# A minibinder for a halobacterial UspA domain protein

The target was a UspA domain protein from Halobacteria.

Target sequence: MFEEILLPVDGSEDATAAATRGFDIARAHGSRVHVICVADTGPLSDYQLPGERTSAAEALGDRAERVVESVVASAATDGIEVTTATPTGPAPETILDYADEVEADLIVMGTRGRGGVERLMLGSVTEHVVRRSDVDVLVHGGTD

Starting binder sequence: PPRLELLRTFPLDDEGRVEVFRSDDGQFIGRFRFRGRVVPDLILRRTEKDPERAAEITASLSRPEHERLKQ

Predicted starting complex, target first:
Amino acid sequence: MFEEILLPVDGSEDATAAATRGFDIARAHGSRVHVICVADTGPLSDYQLPGERTSAAEALGDRAERVVESVVASAATDGIEVTTATPTGPAPETILDYADEVEADLIVMGTRGRGGVERLMLGSVTEHVVRRSDVDVLVHGGTD
Amino acid sequence: PPRLELLRTFPLDDEGRVEVFRSDDGQFIGRFRFRGRVVPDLILRRTEKDPERAAEITASLSRPEHERLKQ
């Protein structure tokens, strides 16, 4: 049913839990997995942080690489084909563009759920992706 | 948060079920419920015109968690 699953991660516990859920789905369906962390520099791309030798853009890219590596290292990826990437740009648009590029069938994202069937509280990136995605989005919540 | 209209409930067994809703903006939203607790929502962006298809997708995505919770 699902051939390509996109797992956007950002180093938070919520995003990591969603990625774990995504790996479970991939294993059950024989899917390929794309783990991405967007280096979202926005207007800060040229800004040199006080006391830093690298630009904000370089620092965010390095962190994105570490986030992706950490998620993949901690996941039970046995038998799953995993591709990783750290694209640069505004997070929601970059996630959607990457999903289109790899022809993703499913995006799995985290959120801060509050319980109850009538309330779902989404972070701003998740909300943006949900509203604009052309493909199904699974929102994993409820860790509170 | 958007208002949700329940369209369909699809039992998986005596403890797990899938619920399919339509949101105010016309999206289908699938939820998996186990022993009365909501497990993560599924938001279906493609213009599904068939709530049974939305339920099937939600059930397929929920199966690994359903099996884990039963253990």

All structures and outcomes described here were computed, and none was measured.

## The binder's strands and helix

The first candidate carried R31N, on strand 3, and predicted binding was essentially unchanged. Arg31 had only grazed the target's Val117 and Glu118. Asn31 settled against that valine, as did the binder's Leu4 and Phe21, but to no net benefit. The starting design remained the parent.

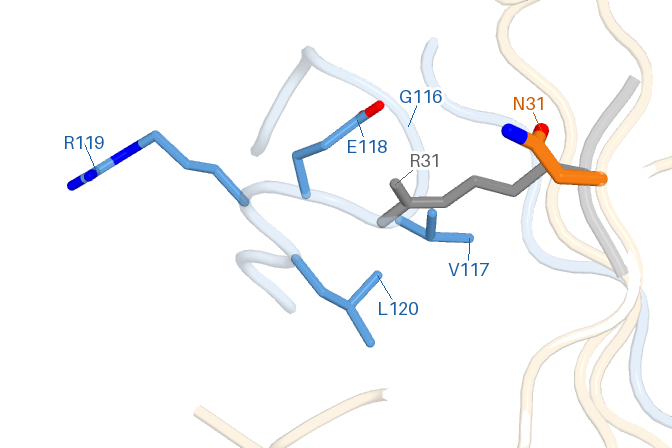
R31N near target residues Val117 and Glu118, with the old side chain gray, the new one orange and the target blue. Dashes in these pictures mark polar contacts in a single prediction; the text counts only contacts that most of the models share.

Combining D41I, L44N and S60L weakened the modelled interaction. In the parent, Asp41 on strand 4 and Leu44 in the following loop lightly touched the target, while Ser60 on the helix made a backbone hydrogen bond to target His29. The candidate could not be placed reliably, so the cause remained unclear.

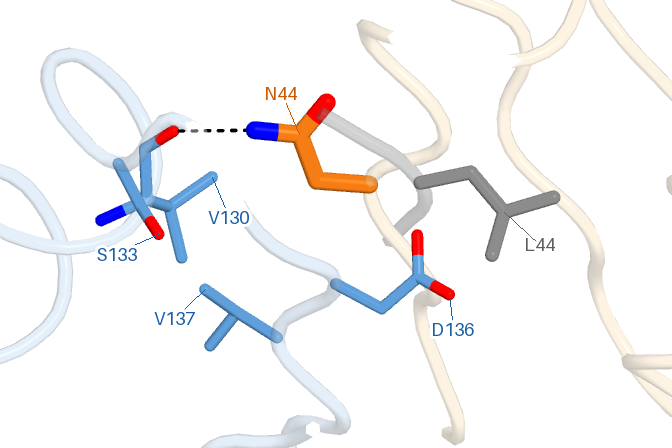
L44N beside the target's Asp136 and Val137.

P11Y, I43Y and L44P together greatly diminished predicted binding. Pro11 on strand 1 had made no lasting contact, and Ile43 and Leu44 had only brushed the target's Val137 and Asp136. No dependable pose emerged. Proline may have distorted the end of strand 4, but it was not tested alone.

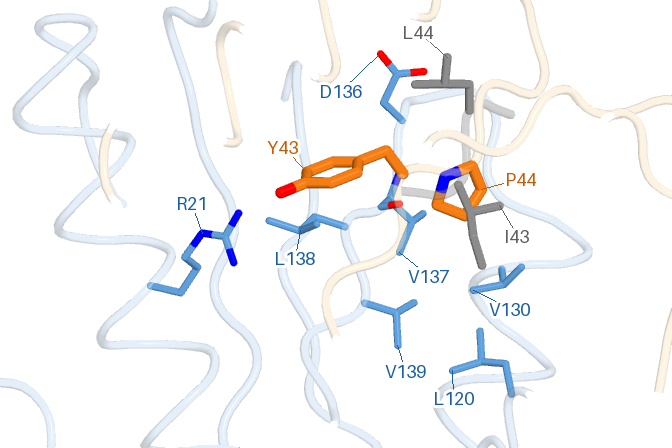
L44P and I43Y laid onto the parent's pose, near target residues Asp136 to Val139.

With Q27R, D41V and E65L, the modelled interaction became much stronger, and this candidate became the parent. Three marginal contacts turned into definite ones: Arg27 on strand 3 hydrogen-bonded to the backbone of target Val130, Val41 packed against target Leu120 and paired backbones with Val139, and Leu65 on the helix lay against target Arg21.

The binder also shifted, giving up hydrogen bonds from its helix while its Arg45 gained bonds to the target's Asp105 and Asp136. Replacing carboxylates with hydrophobic side chains plausibly made these surfaces cheaper to bury, though no single change could be credited.

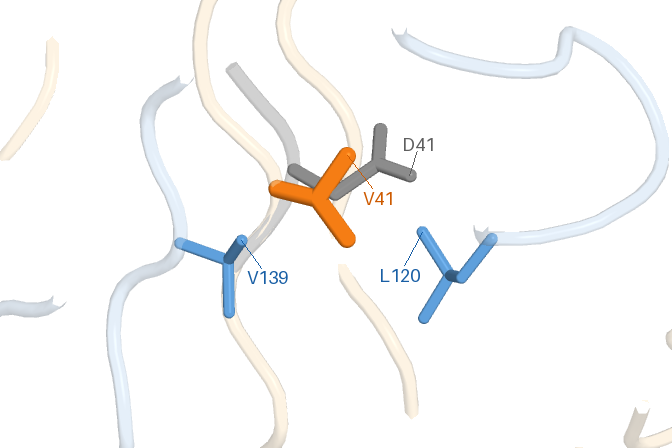
D41V with the target's Leu120 and Val139.

Predicted binding fell steeply with R31S, L42F and L61K. The parent's Arg31 had rested on target Val117, its Leu42 on Leu138, and its Leu61 on a hydrophobic patch formed by the target's Phe2, Ile25 and Leu106. A lysine charge in that patch was a likely problem, although there was no trustworthy pose to inspect.

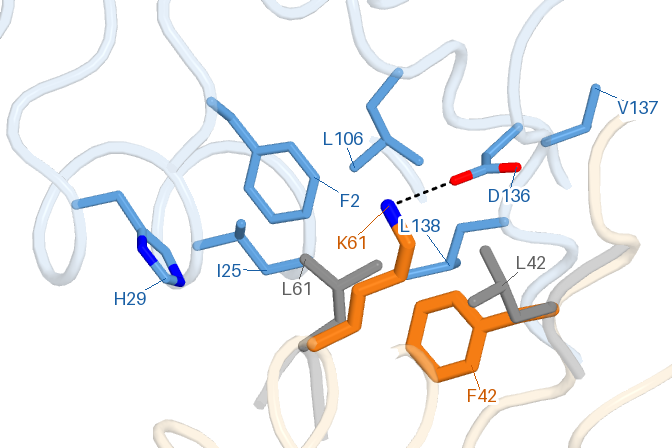
L61K and L42F with target residues Phe2, Ile25, Leu106 and Leu138.

The next candidate, L42F with R45T and L65F, made the modelled interaction much weaker. Thr45 hardly reached target Asp136, with which Arg45 had formed a salt bridge. Phe65 lay against the target's Arg21 and Ile25, but the binder moved, and Phe42 replaced Val41 as the backbone partner of target Val139. Losing the loop's anchor may have let the strand slip out of register.

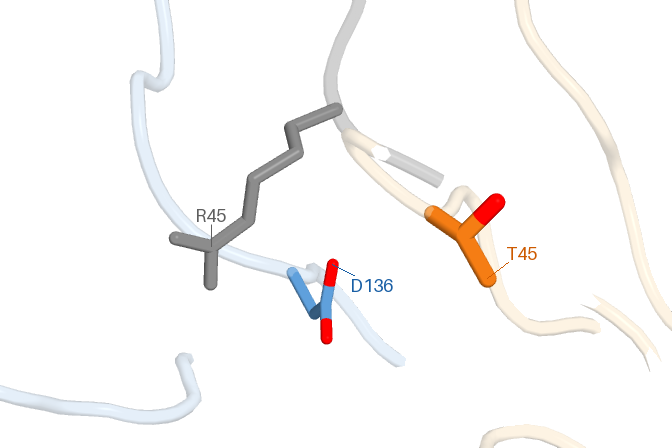
R45T near target Asp136, with the parent laid onto the new pose.

R27K, R31A and L65I diminished predicted binding. Lys27 kept the bond to the backbone of target Val130, and Ile65 still met target Arg21. However, Ala31 no longer held target Val117, and the binder's Arg46 lost its bond to the Arg131 backbone. New helix contacts with the target's His29 and Ile25 apparently did not compensate.

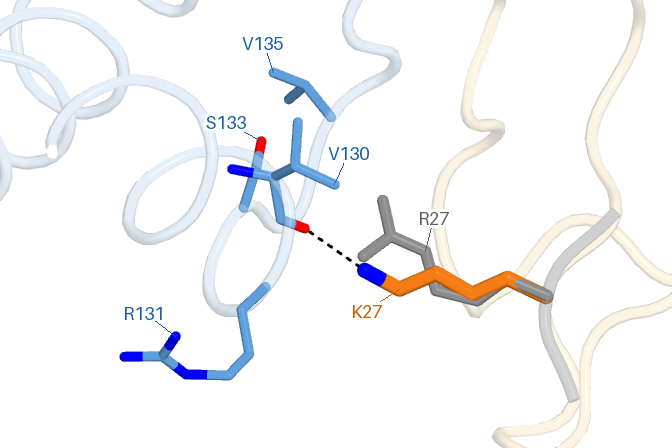
R27K near the target's Val130 and Arg131.

A59R, on the helix, boosted predicted binding and was carried forward. Neither alanine nor arginine touched the target consistently, so local contacts did not explain the gain. The effect may have been indirect: the binder's Arg33 and Val38 picked up target Glu118, and its Glu56 met target Met1, while its Pro64 left target Asp24.

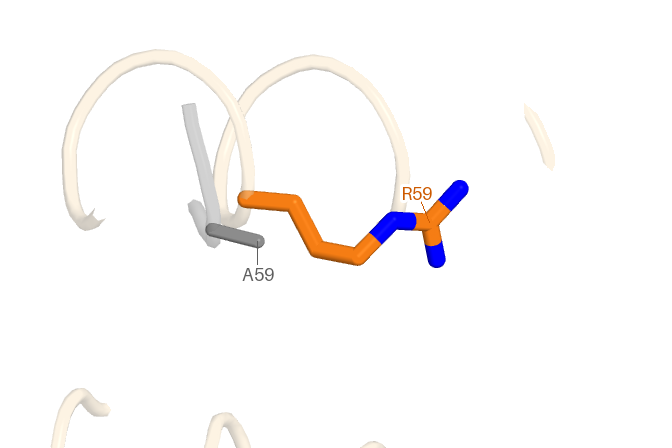
A59R, with no target residue close enough to be drawn.

On this new parent, L61D weakened the modelled interaction drastically. Leu61 had covered the target's Phe2, Ile25 and Leu106, and with aspartate there the binder found no convincing placement. This single change isolated the position and, taken with the earlier lysine, suggested that the patch disfavored charge of either sign.

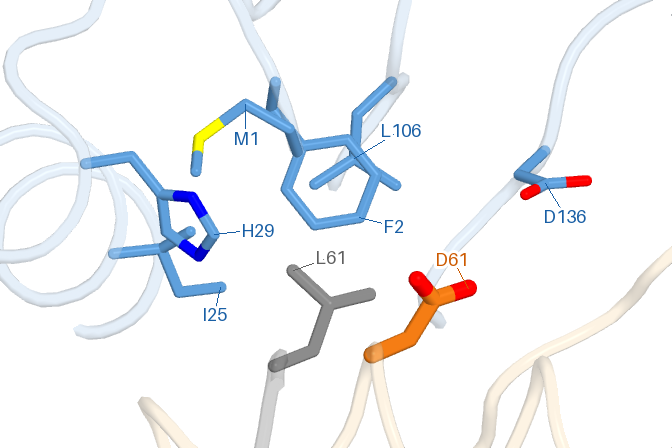
L61D facing the target's Phe2, Ile25 and Leu106.

## The paired strand and the loop beyond it

A candidate bearing R27L, R31Y and V41I showed a large drop in predicted binding. Tyr31 packed against target Val117, and Ile41 kept its contacts with the target's Leu120 and Val139, though not Val117. Leu27 could not donate arginine's side-chain hydrogen bond to target Val130, and Arg45 lost its bond to target Asp105. Those polar losses may have outweighed the new packing.

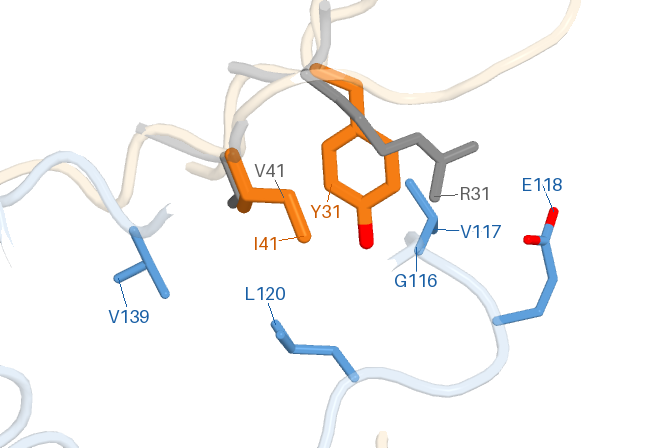
V41I and R31Y among target residues Val117, Leu120 and Val139.

The modelled interaction also became far weaker with R27A, V41D and I43K. In the parent, Val41 and Ile43 paired backbones with the target's Val139 and Val137, their side chains covering its Val117, Leu120, Val130 and Val139. The candidate had no reliable pose, probably because it brought charges to this hydrophobic surface while also removing the hydrogen bond made by Arg27.

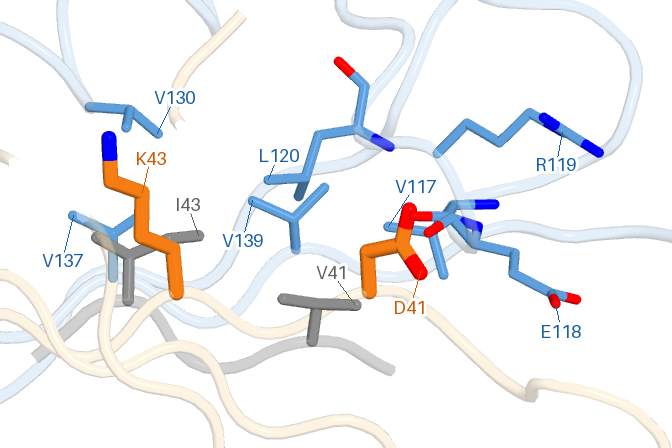
V41D and I43K laid onto the parent's pose, near the target's Leu120, Val130, Val137 and Val139.

R46K, in the loop, left predicted binding about level and was not kept. Lysine made the same hydrogen bond to the backbone of target Arg131, suggesting that either long, basic donor would serve.

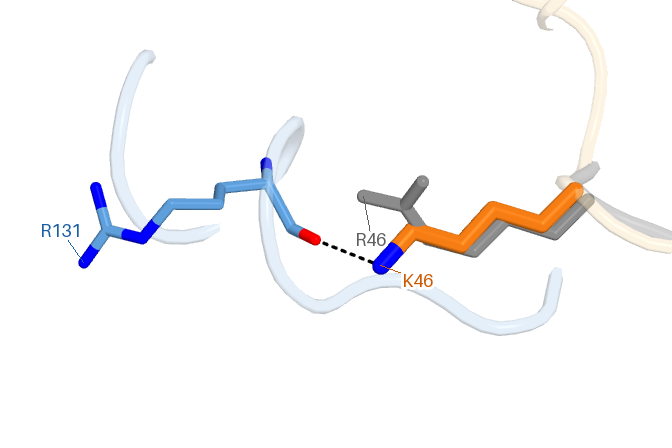
R46K beside target Arg131.

One position earlier, R45P weakened the modelled interaction. Pro45 still lay against target residues Asp134 to Asp136, but the salt bridge and backbone hydrogen bond to Asp136 were gone, as was the bond to target Asp105. Proline has neither a charge nor a backbone NH, and packing alone seemed a poor substitute.

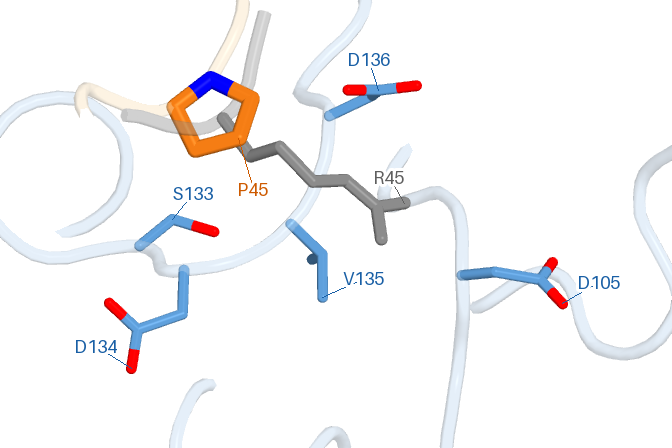
R45P with the target's Asp105, Asp134, Val135 and Asp136.

Together, E19R, I57T and L65R sharply diminished predicted binding. Glu19 on strand 2 had no stable contact, but on the helix Ile57 had covered the target's Met1 and Phe2, and Leu65 its Arg21 and Ile25. The candidate's placement was uncertain. Lost hydrophobic surface and repulsion between Arg65 and target Arg21 were both plausible causes.

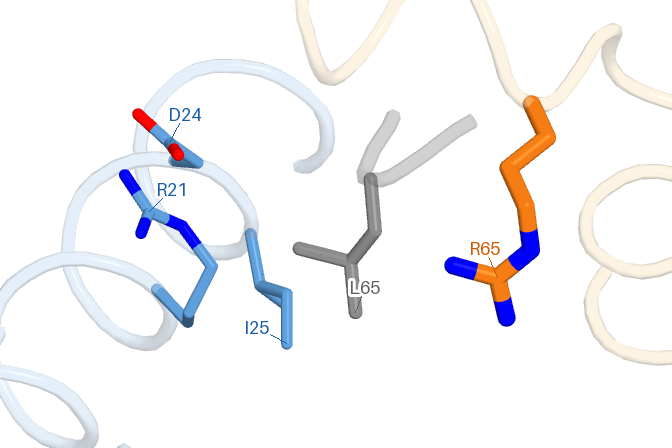
L65R laid onto the parent's pose, near target residues Arg21, Asp24 and Ile25.

R45F alone left the modelled interaction far weaker. Phe45 merely skimmed target Asp136 and made none of arginine's polar bonds. The binder shifted, with Leu42 pairing to target Val139 and Arg27 losing target Val130. This resembled the slip in the candidate containing Thr45, supporting the idea that Arg45 helped set the strand's register.

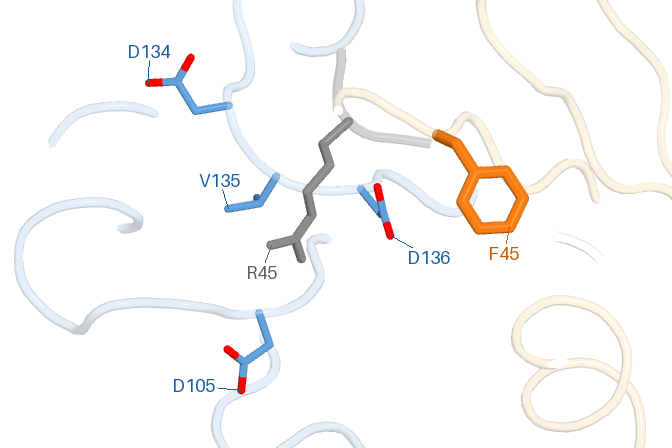
R45F near the target's Asp105 and Asp136.

## The amino terminus and strand 4

P2S made no appreciable difference to predicted binding, and the parent stood. Pro2 had rested on target Leu120, whereas Ser2 made no persistent contact, so this terminal packing appeared dispensable.

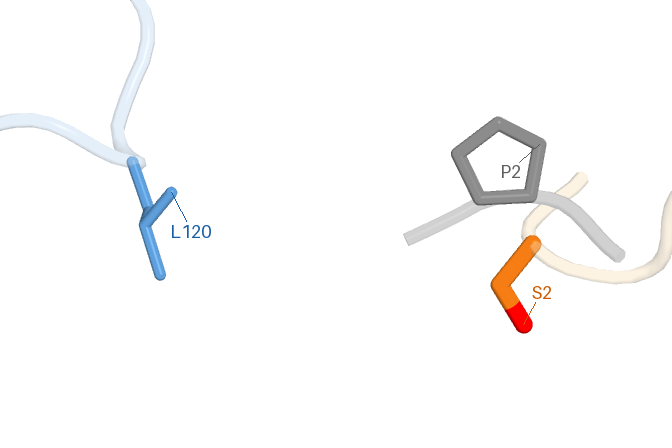
P2S near target Leu120.

P1Q, P40S and I43Y strengthened the modelled interaction, and all were carried forward. Their own contacts hardly differed: Gln1 still grazed target Arg119, Ser40 lay on the target's Leu138 and His140, and Tyr43 kept the packing on Val130 and Val139 and the backbone pairing with Val137.

The gains appeared elsewhere, as hydrogen bonds from the binder's Arg33 to target Val117 and from its Val38 to the target's Arg114 and Val117, although Val41 and Leu61 each lost some packing. A subtle resettling may have been responsible, but the changes were not separated. I43Y had earlier accompanied a large loss, with different companions and a different parent.

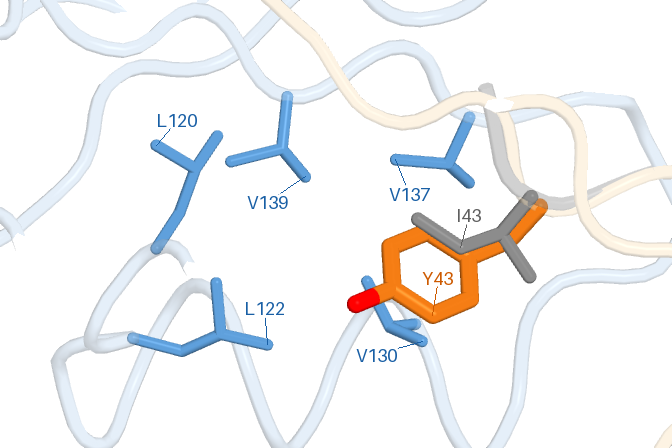
I43Y among the target's Leu120, Val130, Val137 and Val139.

V41M, Y43N and R45V diminished predicted binding relative to that parent. Backbone pairing survived, but Met41 packed against target Val117 instead of Leu120, Asn43 no longer covered target Val139, and Val45 lacked the salt bridge to target Asp136 and the bond to Asp105. The binder's Arg31 also lost a salt bridge to target Glu118. Removing Arg45 probably contributed, given the earlier single changes there.

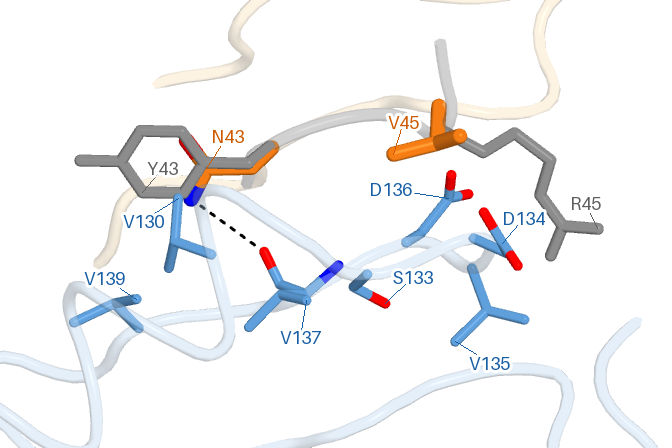
Y43N and R45V with target residues Val130, Asp136, Val137 and Val139.

## The whole interface

The best design carried P1Q, Q27R, P40S, D41V, I43Y, A59R and E65L. Its modelled interaction was much stronger than that of the starting binder, and its interface was predicted with confidence.

Final binder sequence: QPRLELLRTFPLDDEGRVEVFRSDDGRFIGRFRFRGRVVSVLYLRRTEKDPERAAEITRSLSRPLHERLKQ

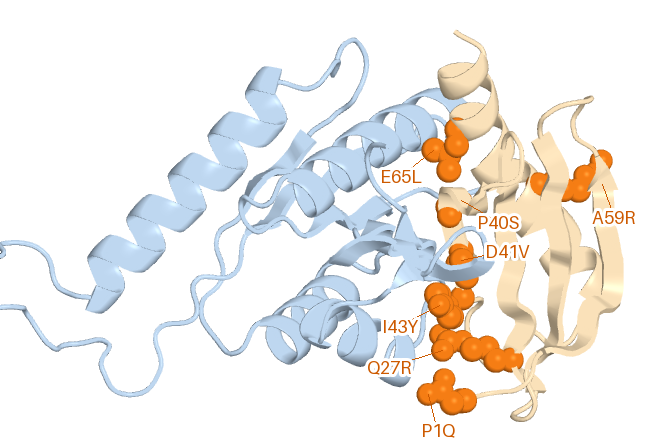
The final complex, with the target pale blue, the binder pale orange and side chains that differ from the start as orange spheres.

The predictions favored a binder whose strand 4 paired with the target's backbone from Val137 to Gly141 and covered the neighboring hydrophobic surface with Val41, Leu42 and Ile43 or Tyr43. On the helix, they favored leucine at 61 against the target's Phe2 and Leu106 and, with less direct evidence, leucine at 65 against its Arg21 and Ile25.

Around this core, the models preferred basic side chains. Arg45 was the clearest case, bridging the target's Asp105 and Asp136. Arg27 and either arginine or lysine at 46 reached the target backbone at Val130 and Arg131, while Arg31 and Arg33 met target Glu118. The predictions argued against replacing Arg45 or putting a charge at 61 and, from combined changes only, against charges at 41, 43 or 65 and proline at 44.